Point mutations in a minibinder against an Actinomycetes NO VEIN domain-containing protein

The starting design is a 79-residue minibinder that lays its fourth strand alongside a strand of the target, a protein NO VEIN domain-containing protein from Actinomycetes. The loop and helix that follow in the binder rest against a target helix. All structures and outcomes here reflect how a predictive model sees the interface, and none comes from an experiment.

Target sequence: MAEPRRRRPGRGYRLNTAERLAIEQHAVRLACQYLEELQFTTIKDVGSTESYDIDARKEGQRLYVEVKGTVSAGAEVILTKAEVDLHKACYPNTALIVVHSITLARGEKPVASGGILTVISPWAPGDAALTPIAYRYAVEGH

Starting design: MEPRYWIRFPRFEPDAVFDLELVELDADGRVVATARLTAVERDADGRPTAFRMELTNPERFSPGFLRYARDRVRAFLRR

Modelled complex:
């Protein structure tokens, strides 16, 4: 029996590691430019190898920013439980930035460019908008 | 000639939905970039408490355009 698939897998389904990294780095660069223009200070060193979390600060204000990049139209993004929990706990000092419709020049060194930057702020993911996609299963006898 | 800005309202609902489009033009009057702002959450009094902002050509917006968009969001959040 074939397992169910996403009926319209995005281009990200076929991306290799270097391509995903190029897309993510491009999205973070644009997010940082946006935040710098709004006079936030950018702080790195949070979290995932898959995406950046930005701790942005200005004048005693702190903003926790989740950044997602995609070549798709960005109708949905993947979040970890930790990301969901953090943004619920830190609301309303939170934002989601999705850079979607990123152009990817594939090759030996992929290059990401363009995109449309979407900001939602303050942001916390609502339970009705979340669909679980993975479970951790403890294997008997370990 | 310097880029110009204006505001478009693609749909108006006086009390229910606010939808705002800021437009940056080049010297020939062509649209080079837009920022669209939409209220996505409201409090019990109907005032917007969260916004979605969507920026086309985010690498090309002038600094004044982004600050103008921020000030519009802040104004709505304080109402």
């Amino acid at each position: 029996m074939a397992e169910p698939r996403r009926r319209r897998p995005g281009r990200g389904y076929r991306l290799n590691t270097a391509e995903r990294l190029a897309i993510e780095q491009h999205a973070v660069r644009l997010a940082c430019q946006y935040l710098e223009e709004l006079q936030f200070t950018t702080i790195k060193d949070v979290g995932s190898t898959e995406s950046y979390d930005i701790d942005a600060r200005k004048e005693g204000q702190r903003l926790y920013v989740e950044v997602k990049g995609t070549v798709s139209a960005g109708a949905e993004v993947i979040l970890t439980k930790a990301e969901v929990d953090l943004h619920k706990a830190c609301y309303p000092n939170t934002a989601l930035i999705v850079v979607h419709s990123i152009t990817l020049a594939r090759g030996e060194k992929p290059v990401a460019s363009g995109g449309i930057l979407t900001v939602i702020s303050p942001w916390a993911p609502g339970d009705a908008a979340l669909t679980p996609i993975a479970y951790r299963y403890a294997v008997e006898g370990h | 000639m310097e880029p110009r800005y204006w505001i478009r309202f693609p749909r108006f609902e006086p009390d229910a939905v606010f939808d705002l489009e800021l437009v940056e033009l080049d010297a020939d009057g062509r649209v080079v970039a837009t920022a669209r702002l939409t209220a996505v959450e409201r409090d019990a009094d109907g005032r917007p408490t969260a916004f979605r902002m969507e920026l086309t050509n985010p690498e090309r917006f002038s600094p004044g355009f982004l600050r103008y968009a921020r000030d519009r969001v802040r104004a709505f959040l304080r109402r």

Binder Phe51, Met53 and Leu55 form backbone hydrogen bonds with target Ser121, Val119 and Leu117, respectively. In the binder loop, Pro58 and Glu59 lie against target Leu30, while Leu66 and Arg67 of the binder helix meet target Glu37. Each mutant carries one script-chosen mutation in the binder and is compared with the current lead, the best design up to that point.

(1) R52L replaces an arginine of the fourth strand that lies across target Thr118 and Ile120. The calculation strongly disfavors the mutant. It cannot be placed reliably on the target, which suggests that hydrophobicity is no substitute for the reach or charge of arginine here.

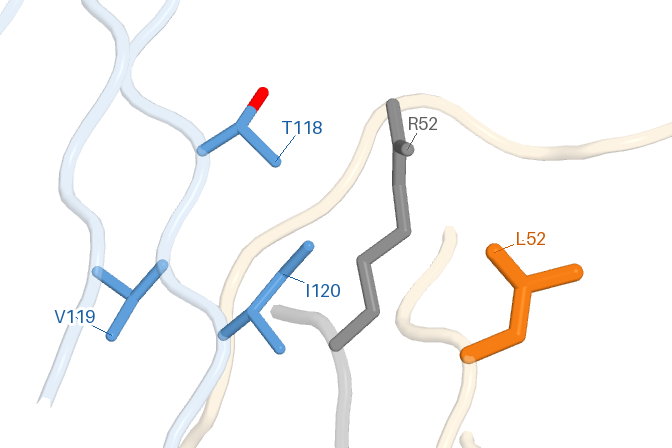
R52L laid onto the earlier design's pose, with the old side chain in gray, the new one in orange, and target Thr118, Val119 and Ile120 in blue. Each close-up shows one of several predicted models, with close polar atoms joined by dashes; the text goes by what most predictions agree on, which may be fewer bonds.

(2) M53Y alters the next strand residue, which touches target Tyr34 and Val119 and pairs with the backbone of the latter. The modelled interface deteriorates, and no dependable binding mode emerges. A rigid aromatic ring may fit poorly where the flexible methionine sits between the target's helix and strand.

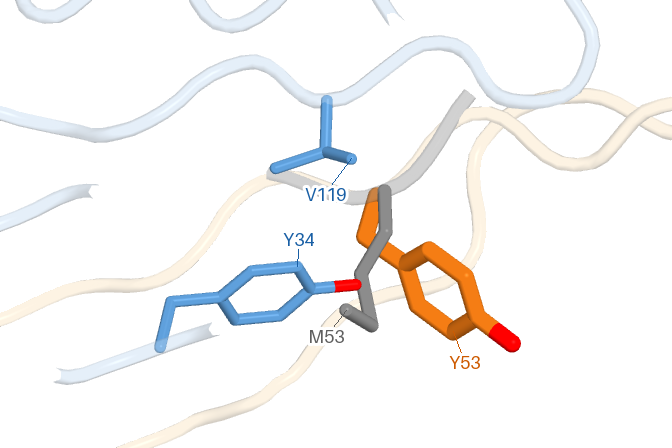
M53Y with target Tyr34 and Val119.

(3) R52H puts histidine in place of the arginine resting on target Thr118 and Ile120. By the score, this mutant is far inferior. Its position on the target is uncertain; a short, mostly neutral ring probably cannot stand in for the long, charged side chain.

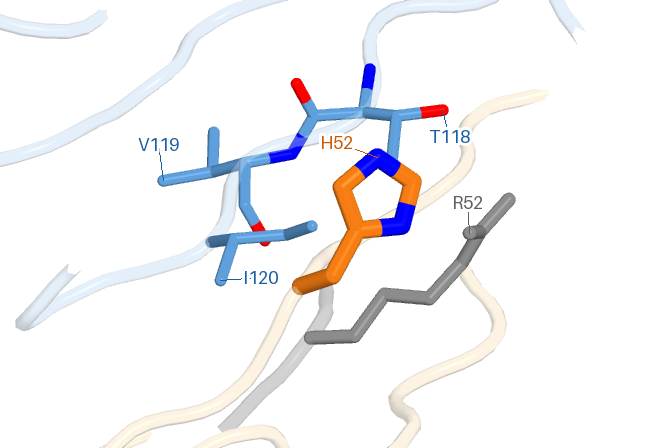
R52H laid onto the earlier design's pose, with target Thr118, Val119 and Ile120.

(4) F61L changes a loop phenylalanine that has no consistent contact with the target. The mutation is expected to enhance affinity, and the mutant becomes the current lead. Leu61 makes no consistent contact either, so the contacts do not explain the gain. The smaller side chain may help the loop settle.

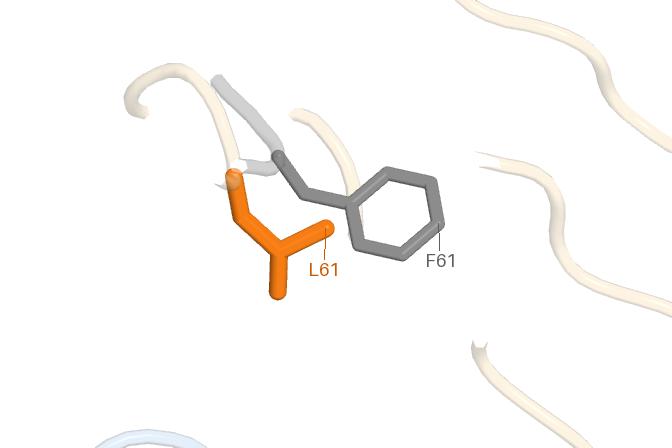
F61L, with no target residue close enough to be drawn.

(5) L66R introduces a charge in the binder helix, where leucine leans on target Tyr34 and Glu37. The change is expected to hurt and is not kept. Arg66 touches only Glu37, which loses its hydrogen bonds to binder Gly64 and Arg67 and its salt bridge to Arg67. Binder Phe51 does gain contact with target Val119 and Ser121, but a compact hydrophobic residue seems better at seating the helix.

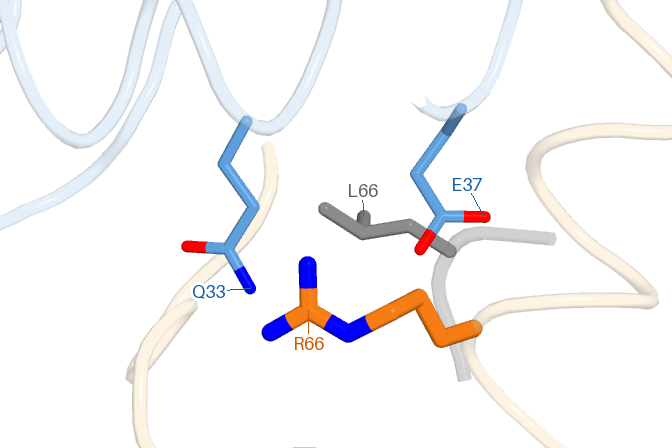
L66R with the old binder laid onto the new pose, showing target Gln33 and Glu37.

(6) P63H replaces a loop proline that only grazes target Glu37. The modelled interface is about as good as before, and the current lead stands. His63 forms a hydrogen bond to Glu37 while binder Arg67 loses its bond to that residue's backbone, so the two effects may cancel.

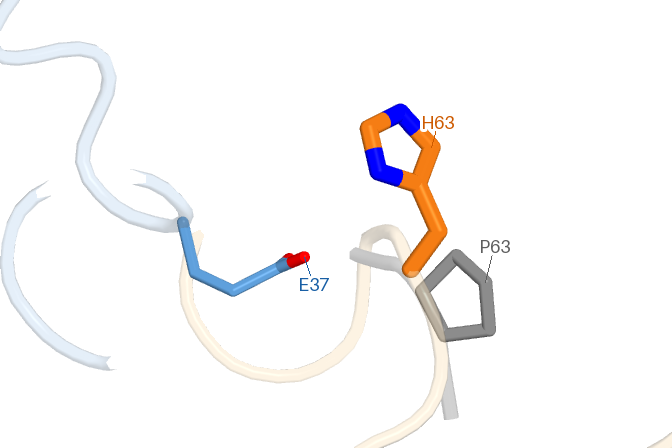
P63H with target Glu37.

(7) M53I exchanges the strand methionine, which in the current lead contacts target Tyr34 and pairs with the Val119 backbone. Predicted affinity is essentially unchanged, and the mutation is not carried forward. Ile53 keeps the backbone bond but not the Tyr34 contact. As an aliphatic residue well suited to strands, it may make up for that loss.

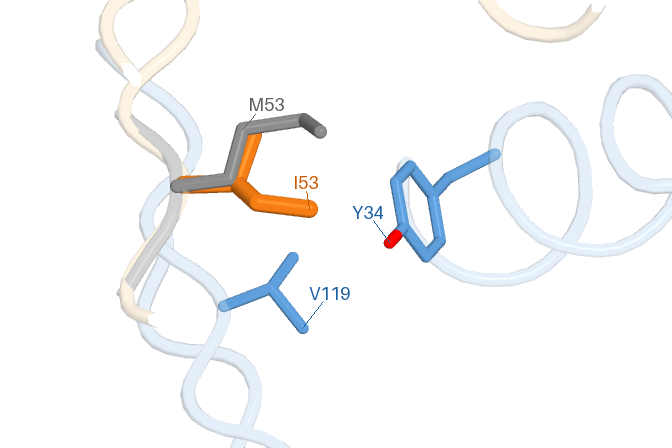
M53I with target Tyr34 and Val119.

(8) A35L enlarges an alanine in the binder's third strand that does not steadily touch the target. This mutant is favored by the calculation, so the current lead now carries F61L+A35L. Leu35 also stays off the target, although binder Met53 gains contact with target Val119. The benefit is presumably indirect, perhaps through firmer packing within the binder.

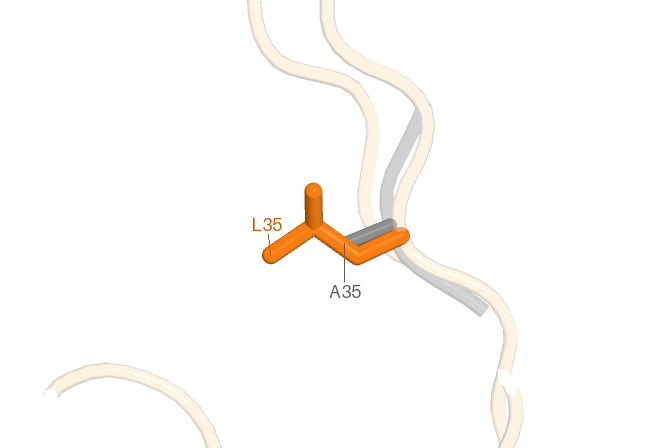
A35L, with no target residue near enough to show.

(9) E59K reverses the charge of a loop glutamate that lies against target Leu30 and hydrogen-bonds to the backbone of target Gly114. The mutation is expected to reduce affinity sharply, and the model finds no trustworthy arrangement of the complex. A likely reason is that the lysine side chain cannot accept a hydrogen bond as a carboxylate does.

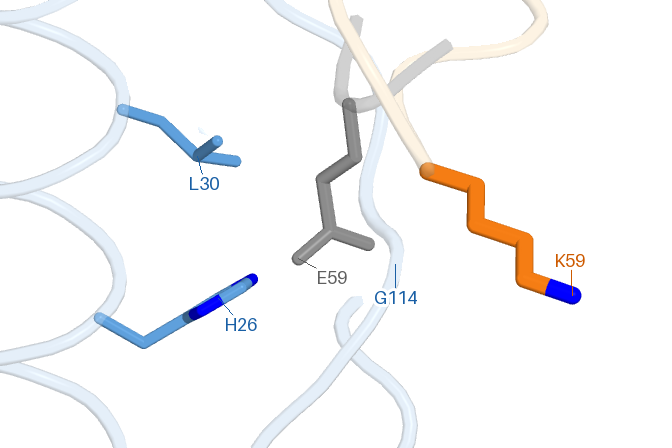
E59K with target His26, Leu30 and Gly114.

(10) R67H alters the helix arginine that forms a salt bridge with target Glu37, bonds to its backbone and also touches target Gln39. The mutant is inferior by the score. His67 retains the backbone bond and the Gln39 contact but gives up the salt bridge and the packing against Glu37, which probably accounts for the decline.

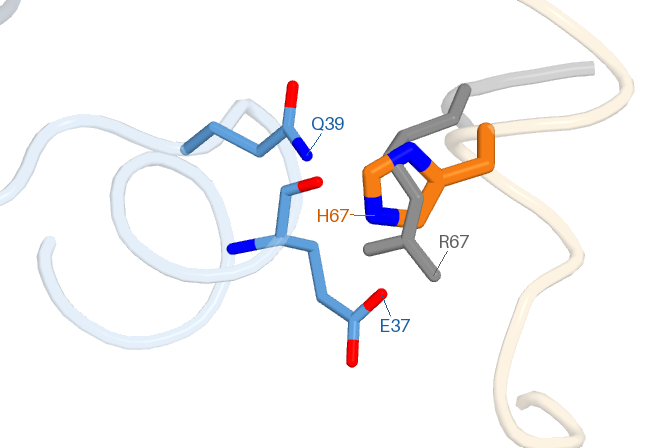
R67H with target Glu37 and Gln39.

(11) M53D places an acid in the paired strand, where methionine now contacts both target Tyr34 and Val119. The modelled interface deteriorates severely, leaving the binder without a well-defined placement. Burying a charge between these side chains is likely to be costly, and aspartate is also a poor strand former.

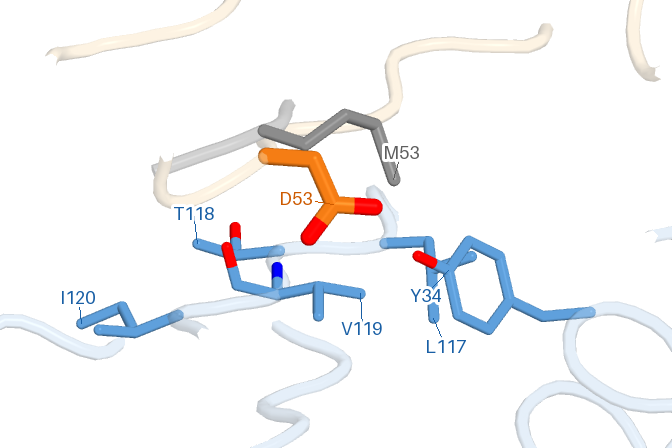
M53D laid onto the earlier design's pose, with target Tyr34, Leu117, Thr118, Val119 and Ile120.

(12) R67A truncates the arginine that engages target Glu37 and Gln39. The calculation disfavors the change. Ala67 has no lasting contact with the target, and binder Gly64 loses its backbone hydrogen bond to Glu37. Binder Arg70 is no longer near the like-charged target Lys58, but any relief appears too small to offset these losses.

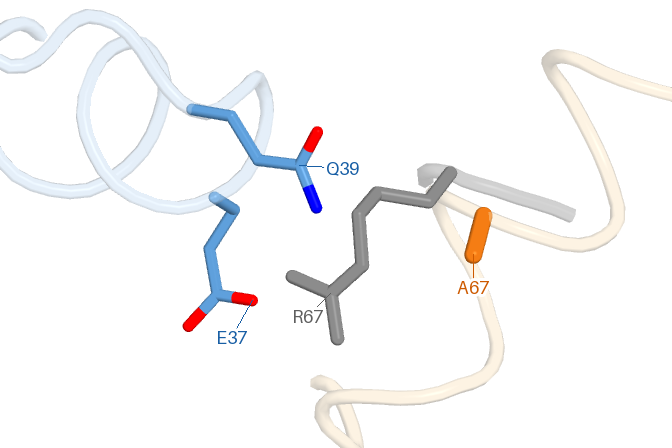
R67A with target Glu37 and Gln39.

(13) R52L recurs, this time on the F61L+A35L background, where the arginine still spans target Thr118 and Ile120. It is again expected to hurt greatly. Here the binder can be placed, and Leu52 reaches Ile120 but not Thr118, consistent with a need for a longer side chain.

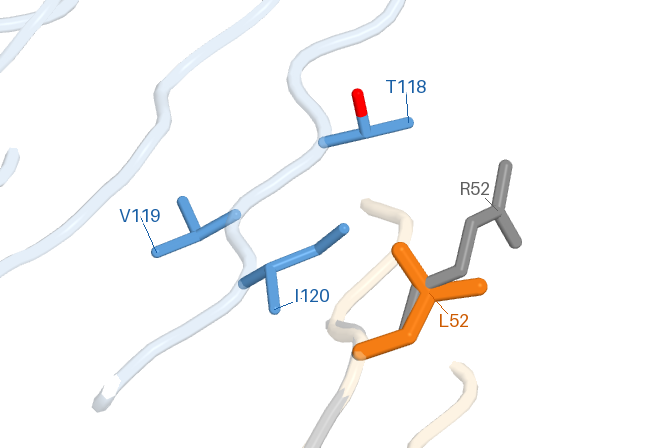
R52L with target Thr118, Val119 and Ile120.

(14) E59N substitutes a shorter, neutral amide for the glutamate that meets target Leu30 and the Gly114 backbone. The result is far inferior by the score. Asn59 merely brushes target His26 and Leu30 and lacks the Gly114 bond, and binder Arg70 loses a hydrogen bond to target Gln39. Together with E59K, this suggests that the site needs glutamate's reach, its negative charge, or both.

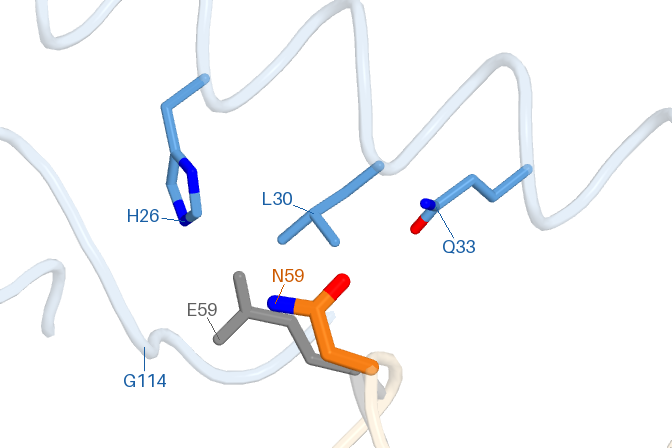
E59N with target His26, Leu30, Gln33 and Gly114.

(15) P58K replaces the loop proline that sits against target Leu117. A large drop in affinity is expected, and the bound geometry becomes uncertain. Proline probably both stiffens the loop and suits this nonpolar patch, whereas a flexible, charged lysine would do neither.

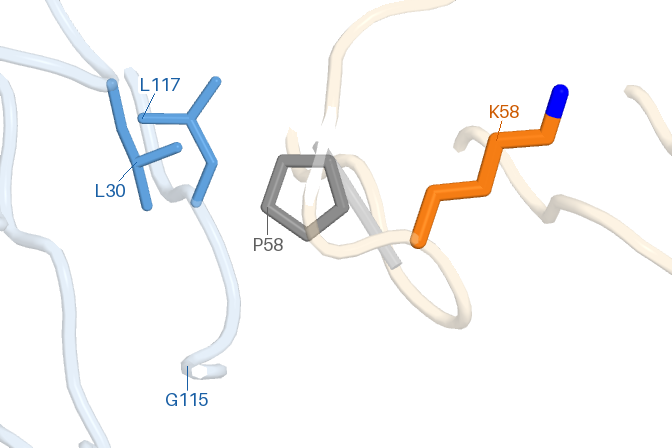
P58K laid onto the earlier design's pose, with target Leu30, Gly115 and Leu117.

(16) A33Q changes a third-strand alanine with no persistent target contact. The modelled interface improves, and the mutant becomes the current lead. Gln33 does not engage the target itself, but the binder loop gains contacts: Pro58 with target Ile116, Glu59 with target Gly114, and Leu61 with target Glu37. A small adjustment of the fold may be responsible, though the contacts do not show how.

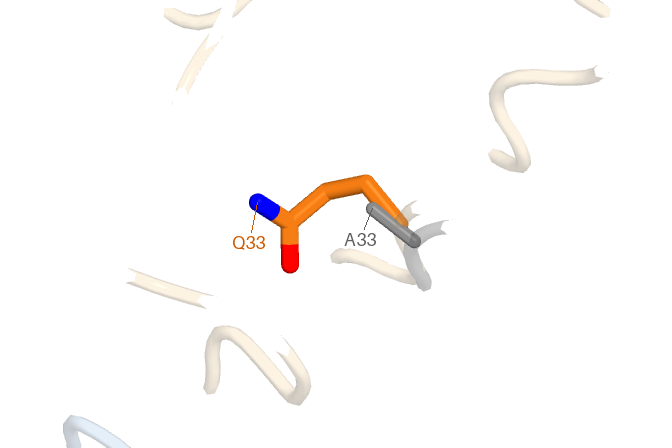
A33Q, with no target residue close enough to appear.

The best design overall is F61L+A35L+A33Q. It is far superior to the starting design by the score, and its interface is predicted with confidence.

Final design: MEPRYWIRFPRFEPDAVFDLELVELDADGRVVQTLRLTAVERDADGRPTAFRMELTNPERLSPGFLRYARDRVRAFLRR

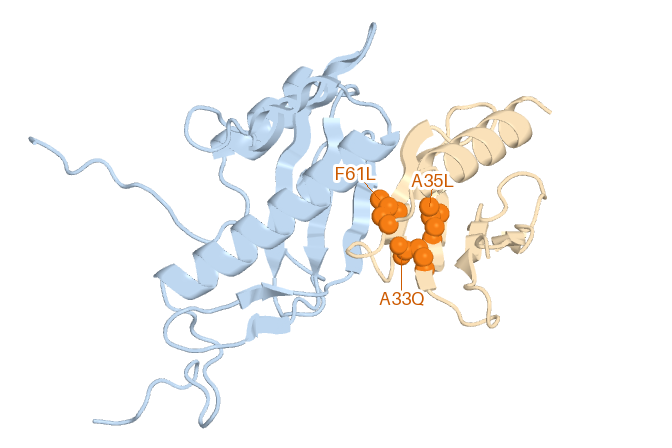
The final complex, with the target in pale blue, the binder in pale orange, and the side chains that differ from the start as orange spheres.

Against this target, the predictions favor a binder strand whose positions 51, 53 and 55 pair with the backbone of target Ser121, Val119 and Leu117. On that strand they prefer arginine at 52, over target Thr118 and Ile120, and a medium-sized, nonaromatic hydrophobic residue at 53, either methionine or isoleucine. In the binder loop they favor Pro58 against target Leu30 and Leu117, and Glu59 bonded to the target Gly114 backbone. In the binder helix they favor hydrophobic Leu66 beside target Tyr34, and Arg67 in a salt bridge with target Glu37.

The calculation argues against leucine or histidine at binder position 52, tyrosine or aspartate at 53, a positive charge at 58 or 66, and removal of the acid at 59 or the arginine at 67. Every predicted gain comes from a position that had no steady target contact when it was mutated, so the predictions favor preserving the contact residues and varying the scaffold around them.